The target is the head-tail connector protein from Sphingobacterium.

Target sequence: MVTLDQVKEALSIDYPDQDNYLDVLLKGSVSRAEKITGRNYTNPLADNYEAMPFDVQKAVVQLTATDYAVRDDIGAEGANSTADNAAIYTLRAHCKTPMF

Starting antibody Fv, numbered sequentially along each chain: VH: QVQLQESGPGLVKPSETLSLTCTVSGFSLTKIIIHWVRQAPGKGLEWLGVISNKGVKEYNTPFTSRLTISVDTSKNQFSLKLSSVTAADTAVYYCARSADYYLDHWGQGTLVTVSS VL: EIVLTQSPDFQSVTPKEKVTITCRASQSVFKNLHWYQQKPDQSPKLLIKHASTLASGIPSRFSGSGSGTDFTLTINSLEAEDAATYYCQQWDDVLLTFGQGTKLEIK

Structure prediction before any mutation:
């Protein structure tokens, strides 16, 4: 699972002033990863729980870092980047495949 | 200085959609988190959900199917829509800003009554 | 979901008394427990943050203590204006929750 400290390290943030804001963004990115993959990384009590793979963790960190770093005047819906596209590609590669 | 102001219709008919706006001023809209909280008459506080200025959001579990929270940063506005309302949705609705996991500024609240 | 249970639900109090309100969390929230005061027909107002730190402009007769699951709000010498409903709040997990409230009335 991705930690707030991993996100702060990726952004070179070493103070707590943005912890609540970053935490909201991180939880949003984890939720987005679950929606894209169809997997459960967050509820260990469910039968379908699985540990988040390292490449998925990296994708979640990138989505969070991009959300934090993108200029606020672009708007909530308009931010896309090459780094986000790579992160989404990684998540789509982990999408559940229907059993035959 | 820091101000949040809820607005919307005071009366909504059952089965319709409740629609509210929170207009914010007096602080930067960069890296901001806004919550919606409601309070039925004579009852306690109920958290509805949260949204960032980037549109990242989370809803309280009972509301996931009926609630939509959104942001328009160009208008300094955060919005709430609650569909299929009943009398149980009659409440004062608040928007509030979080800082460091607590709600440091609250709007005045707006009463919404669900009645025929 | 972390449930916050306050005690008592209701208390009638005499001015200048010491008043104690408790909040118990169903899981540890460390020190991420906050208190609000709500007077009749008003919005809630932040009173105490992170278990024990007074919010700006809050009188020193208010204090908070605790960590983990058991938290206490204390009013050392109650004033008439302190008649209000008090709520605890946490946001240590995905869902933010409030306690059910404790109403204080003046005798």
């Amino acid at each position: 699972m991705v930690t707030l400290d991993q996100v702060k390290e990726a952004l070179s943030i070493d103070y707590p002033d943005q912890d609540n804001y970053l935490d909201v963004l991180l939880k949003g990115s984890v939720s987005r990863a679950e929606k894209i993959t169809g997997r459960n990384y967050t509820n260990p009590l469910a039968d379908n729980y699985e540990a988040m793979p390292f490449d998925v963790q990296k994708a979640v960190v990138q989505l969070t870092a991009t959300d934090y770093a993108v200029r606020d005047d672009i708007g909530a819906e308009g931010a896309n980047s090459t780094a986000d596209n790579a992160a989404i590609y990684t998540l789509r590669a982990h999408c559940k495949t229907p059993m035959f | 200085q820091v101000q949040l102001q809820e607005s919307g219709p005071g009366l909504v008919k059952p089965s319709e959609t409740l629609s509210l706006t929170c207009t914010v001023s007096g602080f930067s809209l960069t890296k901001i988190i806004i919550h919606w909280v409601r309070q039925a008459p004579g009852k306690g506080l109920e958290w509805l959900g949260v949204i960032s200025n980037k549109g990242v959001k989370e809803y309280n579990t009972p509301f996931t199917s009926r609630l939509t929270i959104s942001v328009d940063t160009s208008k300094n506005q955060f919005s709430l829509k609650l569909s299929s309302v009943t009398a149980a949705d009659t409440a004062v609705y608040y928007c509030a800003r979080s800082a460091d996991y607590y709600l440091d500024h609250w709007g005045q609240g707006t009463l919404v009554t669900v009645s025929s | 979901e972390i449930v916050l249970t306050q005690s008592p639900d209701f208390q009638s109090v005499t001015p200048k008394e010491k008043v104690t309100i408790t909040c118990r969390a169903s899981q540890s929230v460390f020190k991420n427990l906050h208190w609000y005061q709500q007077k009749p027909d008003q919005s809630p107002k932040l009173l105490i943050k992170h278990a024990s730190t007074l919010a700006s402009g809050i009188p020193s007769r208010f204090s908070g203590s605790g960590s983990g699951t058991d938290f206490t709000l204390t009013i050392n010498s109650l004033e008439a204006e302190d008649a209000a409903t008090y709520y605890c709040q946490q946001w240590d997990d995905v869902l933010l929750t409030f306690g059910q409230g404790t109403k204080l009335e003046i005798k």

All structures and outcomes described here are a model's predictions, unverified by measurement.

## Variant 1

Q: What does heavy N53E, in CDR-H2, do?

A: It is predicted to boost binding. Glutamate keeps asparagine's hydrogen bond to target Y21 and also packs against that residue, probably thanks to its extra length. Heavy K54 loses a hydrogen bond to target V70, and heavy V56 loses contact with target V24, but this variant becomes the current lead.

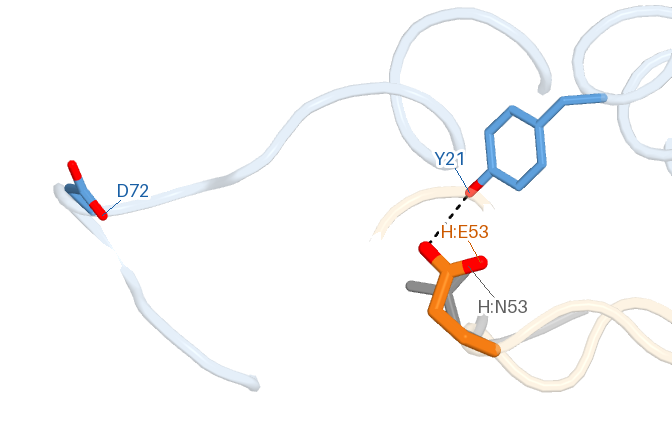
Heavy N53E beside target Y21 and D72, with the old side chain gray, the new one orange and target residues blue. Throughout, dashed lines are the polar contacts of just the one model drawn; the text goes by what most predictions agree on, which may be fewer bonds.

## Variant 2

Q: What follows from adding charges with heavy V56R + A99E?

A: Predicted binding is sharply reduced. In the current lead, heavy V56 rests on target L25 and heavy A99 grazes target N20. Long, charged side chains may fit poorly there, but the model cannot place this variant reliably.

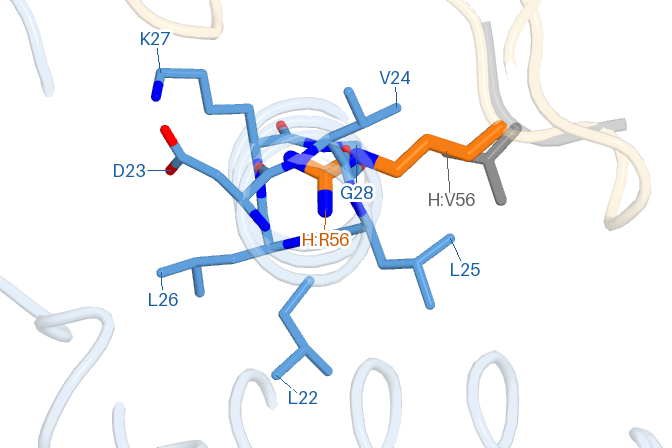
Heavy V56R, overlaid on the current lead's pose, near target V24 and L25.

## Variant 3

Q: How does heavy S52T + S98E fare?

A: It is predicted to weaken binding greatly. Heavy S52 lies close to target Y21 and L25, while heavy S98, in CDR-H3, hydrogen-bonds to target N20. The new contacts are uncertain, though larger residues could crowd either site.

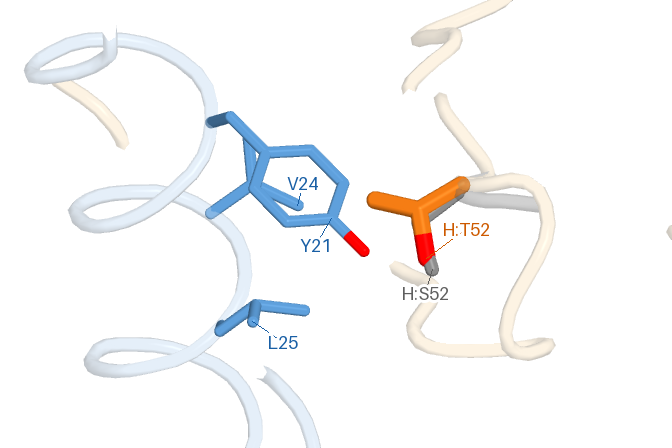
Heavy S52T, overlaid on the current lead's pose, near target Y21, V24 and L25.

## Variant 4

Q: What about heavy E58D + Y101W?

A: Predicted binding is much reduced. Heavy E58 only brushes target S31, but heavy Y101 hydrogen-bonds to target D19, N20 and D23. Tryptophan's bulk and missing hydroxyl may disrupt that network, although no dependable structure shows this.

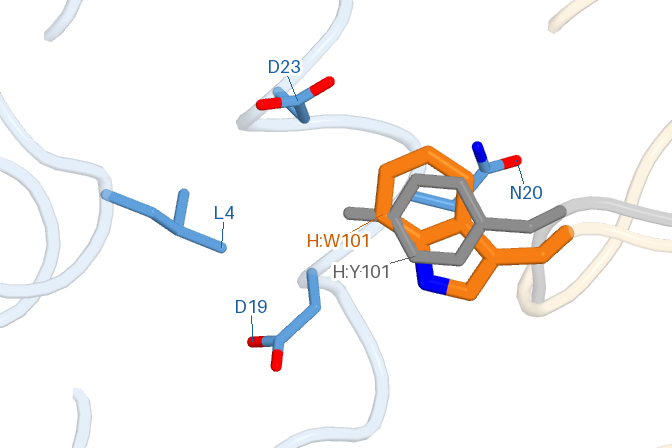
Heavy Y101W with target L4, D19, N20 and D23.

## Variant 5

Q: How does heavy S98T + D100E affect binding?

A: The pair is predicted to diminish it severely. Both original residues sit by target N20, with the serine supplying a hydrogen bond. The variant's placement is unresolved, but each replacement adds just one carbon, suggesting little spare room.

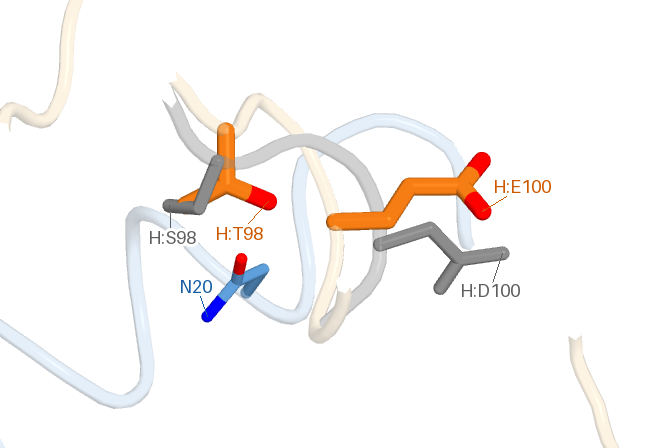
Heavy S98T + D100E, overlaid on the current lead's pose, beside target N20.

## Variant 6

Q: What happens with heavy K31F + E53S?

A: Predicted binding is greatly reduced. Heavy K31, in CDR-H1, lies against target Q18, Y21 and Y68, and heavy E53 also engages target Y21. A rigid ring may not fit where flexible lysine does, and serine may fall short, but the new contacts cannot be trusted.

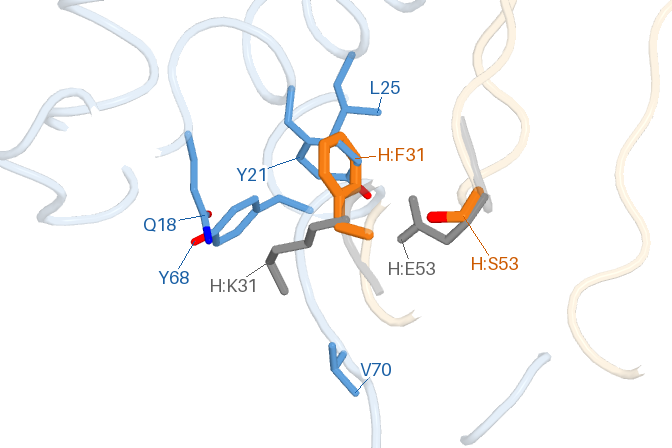
Heavy K31F + E53S, overlaid on the current lead's pose, near target Q18, Y21 and Y68.

## Variant 7

Q: What does heavy K57T + E58V do in CDR-H2?

A: It is predicted to strengthen binding. Heavy K57 has no stable contact, whereas threonine grazes target G28. Heavy position 58 trades a light touch on target S31 for packing on target K27, which light V94 lets go. Valine plausibly suits that lysine's hydrocarbon stem. Both replacements join the current lead.

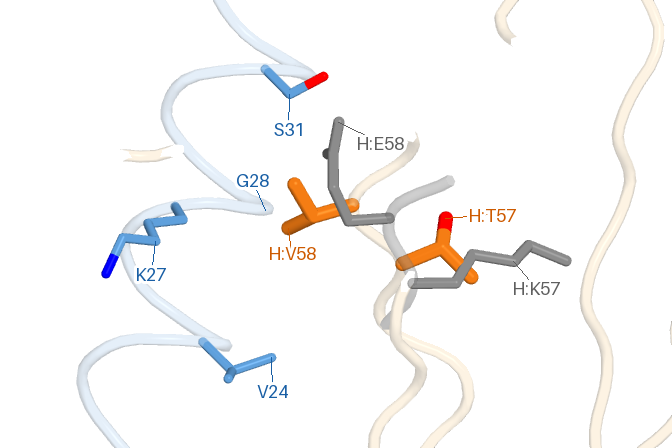
Heavy K57T + E58V with target K27, G28 and S31.

## Variant 8

Q: How does the less polar heavy S98M + Y101F compare?

A: Predicted binding is reduced. Methionine packs on target N20, and phenylalanine on target D19, N20 and D23, but both positions lose their hydrogen bonds. Heavy I33 also loses contact with target N20. Packing alone seems a poor substitute on this polar patch.

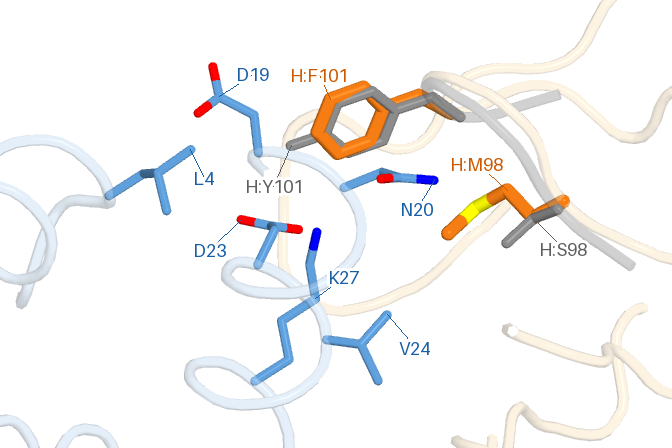
Heavy S98M + Y101F with target D19, N20 and D23.

## Variant 9

Q: What comes of heavy I33L + light W91E?

A: Predicted binding is improved, making this the current lead. Leucine keeps isoleucine's contacts with target N20, Y21 and V24. In CDR-L3, light position 91 gives up packing on target V24 and puts a negative charge near target D23, normally an unfavorable trade. However, heavy V50 and V56 gain contact with target V24, and heavy Y101 with target D19, so the benefit may come from neighbors settling closer.

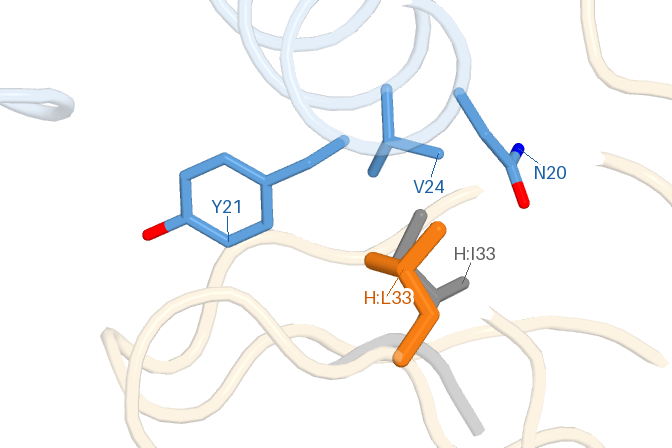
Heavy I33L with target N20, Y21 and V24.

## Variant 10

Q: What is the effect of heavy V56L + S98G?

A: It is predicted to diminish binding. Leucine keeps valine's contact with target L25 but exchanges hydrophobic V24 for charged D67. Glycine loses the hydrogen bond to target N20. Either change could be responsible.

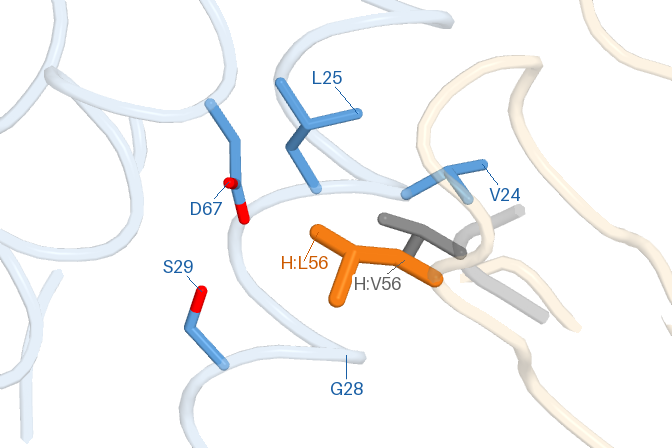
Heavy V56L with target V24, L25 and D67.

## Variant 11

Q: How about heavy V56T + light V94A?

A: Predicted binding is essentially unchanged, and the current lead stays. Threonine, shaped like valine, retains target V24 and L25 and adds a hydrogen bond to target D67. Alanine keeps target V24 and K27 but loses D23. Heavy V58 picks up target V24, and light L95 target K27, so gains and losses may cancel.

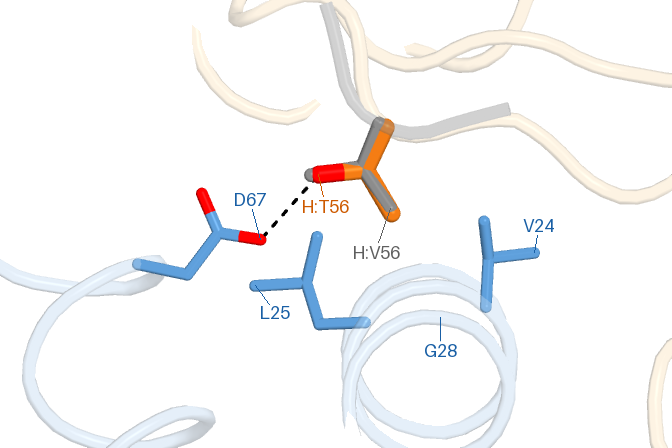
Heavy V56T with target V24, L25 and D67.

## Variant 12

Q: What does light E91M + D93Y do?

A: This pair is predicted to weaken binding. Methionine removes the like charge near target D23 but only skims target N20 and V24. Tyrosine packs on target D23 and K27 and hydrogen-bonds to the latter's backbone, yet forfeits aspartate's salt bridge to that lysine. The charge pair may matter more.

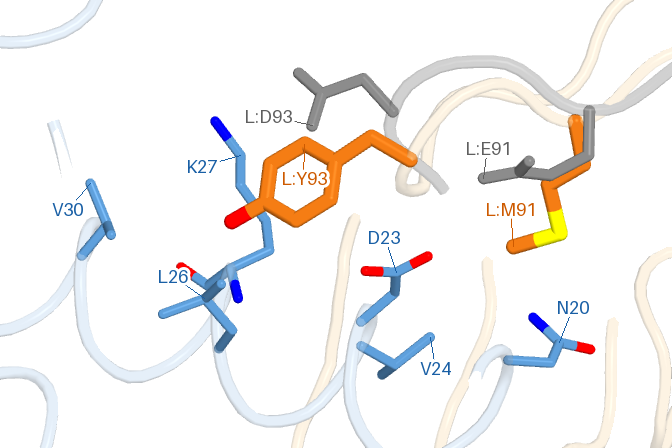
Light E91M + D93Y with target N20, D23, V24 and K27.

## Variant 13

Q: How does heavy K31F + S52N turn out?

A: Predicted binding is steeply reduced. No reliable arrangement emerges to compare with heavy K31's packing on target Q18, Y21 and Y68, or heavy S52's glancing contact with target Y21 and L25. Variant 6 shares the phenylalanine, which makes it suspect without isolating it.

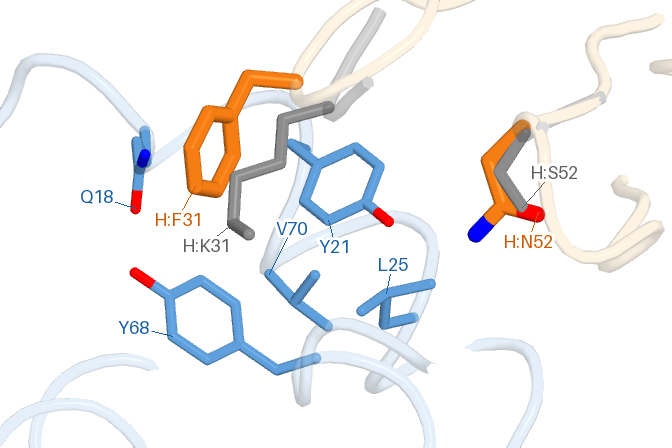
Heavy K31F + S52N, overlaid on the current lead's pose, near target Q18, Y21, L25 and Y68.

## Variant 14

Q: What follows from heavy A99F + Y101F in CDR-H3?

A: It is predicted to diminish binding greatly. Heavy position 99 goes from grazing target D17 and N20 to bonding with N20 through its backbone. But heavy position 101 loses its hydrogen bonds, keeping only packing on target N20. Heavy L33 and S98 lose target N20, and heavy V56 loses target V24, suggesting wider disruption.

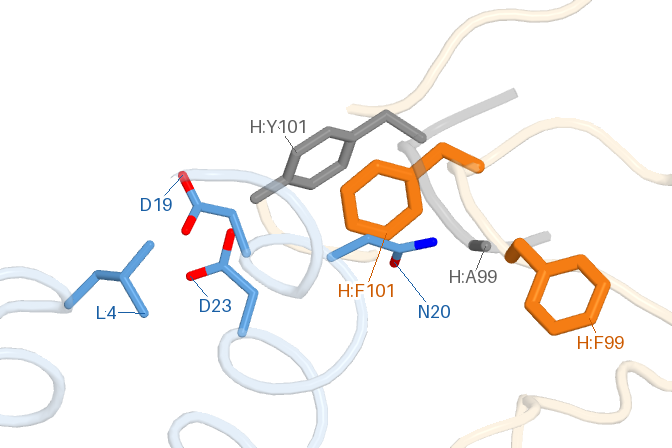
Heavy A99F + Y101F with target D19, N20 and D23.

## Variant 15

Q: What happens with heavy V56N + A99E?

A: Predicted binding is strongly reduced. Asparagine keeps target L25 and hydrogen-bonds to target D67, but loses valine's hold on target V24. Glutamate, like alanine, scarcely reaches target D17 and N20, although that aspartate might repel it. Heavy Y101 also stops packing on target D23. These modest shifts do not fully explain so large a drop.

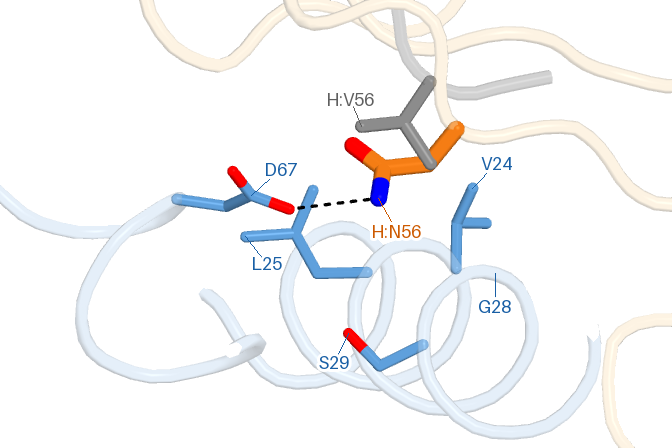
Heavy V56N with target V24, L25 and D67.

## Variant 16

Q: How does heavy L33I + D100L fare?

A: It is predicted to weaken binding. Isoleucine meets target N20, Y21 and V24 just as leucine does. Heavy position 100 loses its backbone hydrogen bond to target N20 and merely brushes target P16, D17, D19 and N20. That loss is a plausible cause, though neither replacement is tested alone.

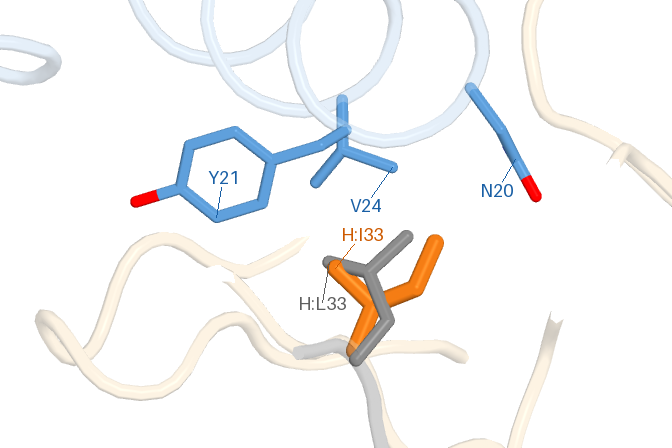
Heavy L33I with target N20, Y21 and V24.

## What the predictions favor

The best design is variant 9, carrying heavy I33L + N53E + K57T + E58V and light W91E. Its predicted binding is greatly improved over the start, with moderate confidence in the modelled interface.

Final sequence: VH: QVQLQESGPGLVKPSETLSLTCTVSGFSLTKILIHWVRQAPGKGLEWLGVISEKGVTVYNTPFTSRLTISVDTSKNQFSLKLSSVTAADTAVYYCARSADYYLDHWGQGTLVTVSS VL: EIVLTQSPDFQSVTPKEKVTITCRASQSVFKNLHWYQQKPDQSPKLLIKHASTLASGIPSRFSGSGSGTDFTLTINSLEAEDAATYYCQQEDDVLLTFGQGTKLEIK

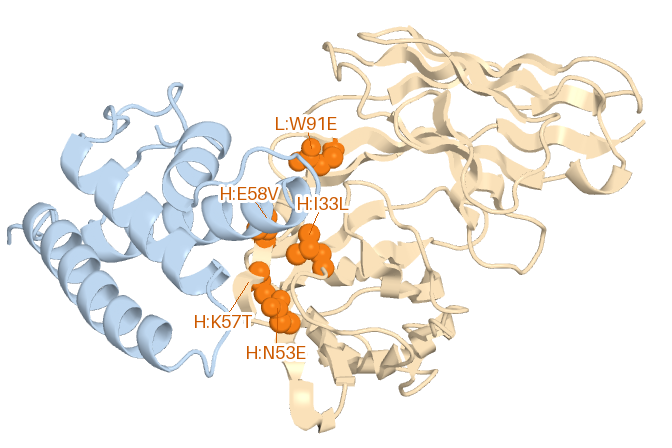
The final complex, with the target pale blue, the binder pale orange and side chains that differ from the start as orange spheres.

Against target D19, N20 and D23, the predictions favor hydrogen bonding from heavy S98, D100 and Y101, with a small alanine at heavy 99. Around target Y21, they favor the long side chains of heavy K31 and E53. Target V24 and L25 suit aliphatic partners: leucine at heavy 33 and valine at heavy 50 and 56, with threonine apparently tolerated at the last. Target K27 suits packing from heavy V58 and light V94, plus a negative charge at light 93.

Because most replacements come in pairs, individual blame is uncertain. Still, the predictions argue against enlarging heavy 52 or 98–101, putting phenylalanine at heavy 31, or trading the hydrogen bonds around target N20 and the salt bridge to target K27 for extra packing.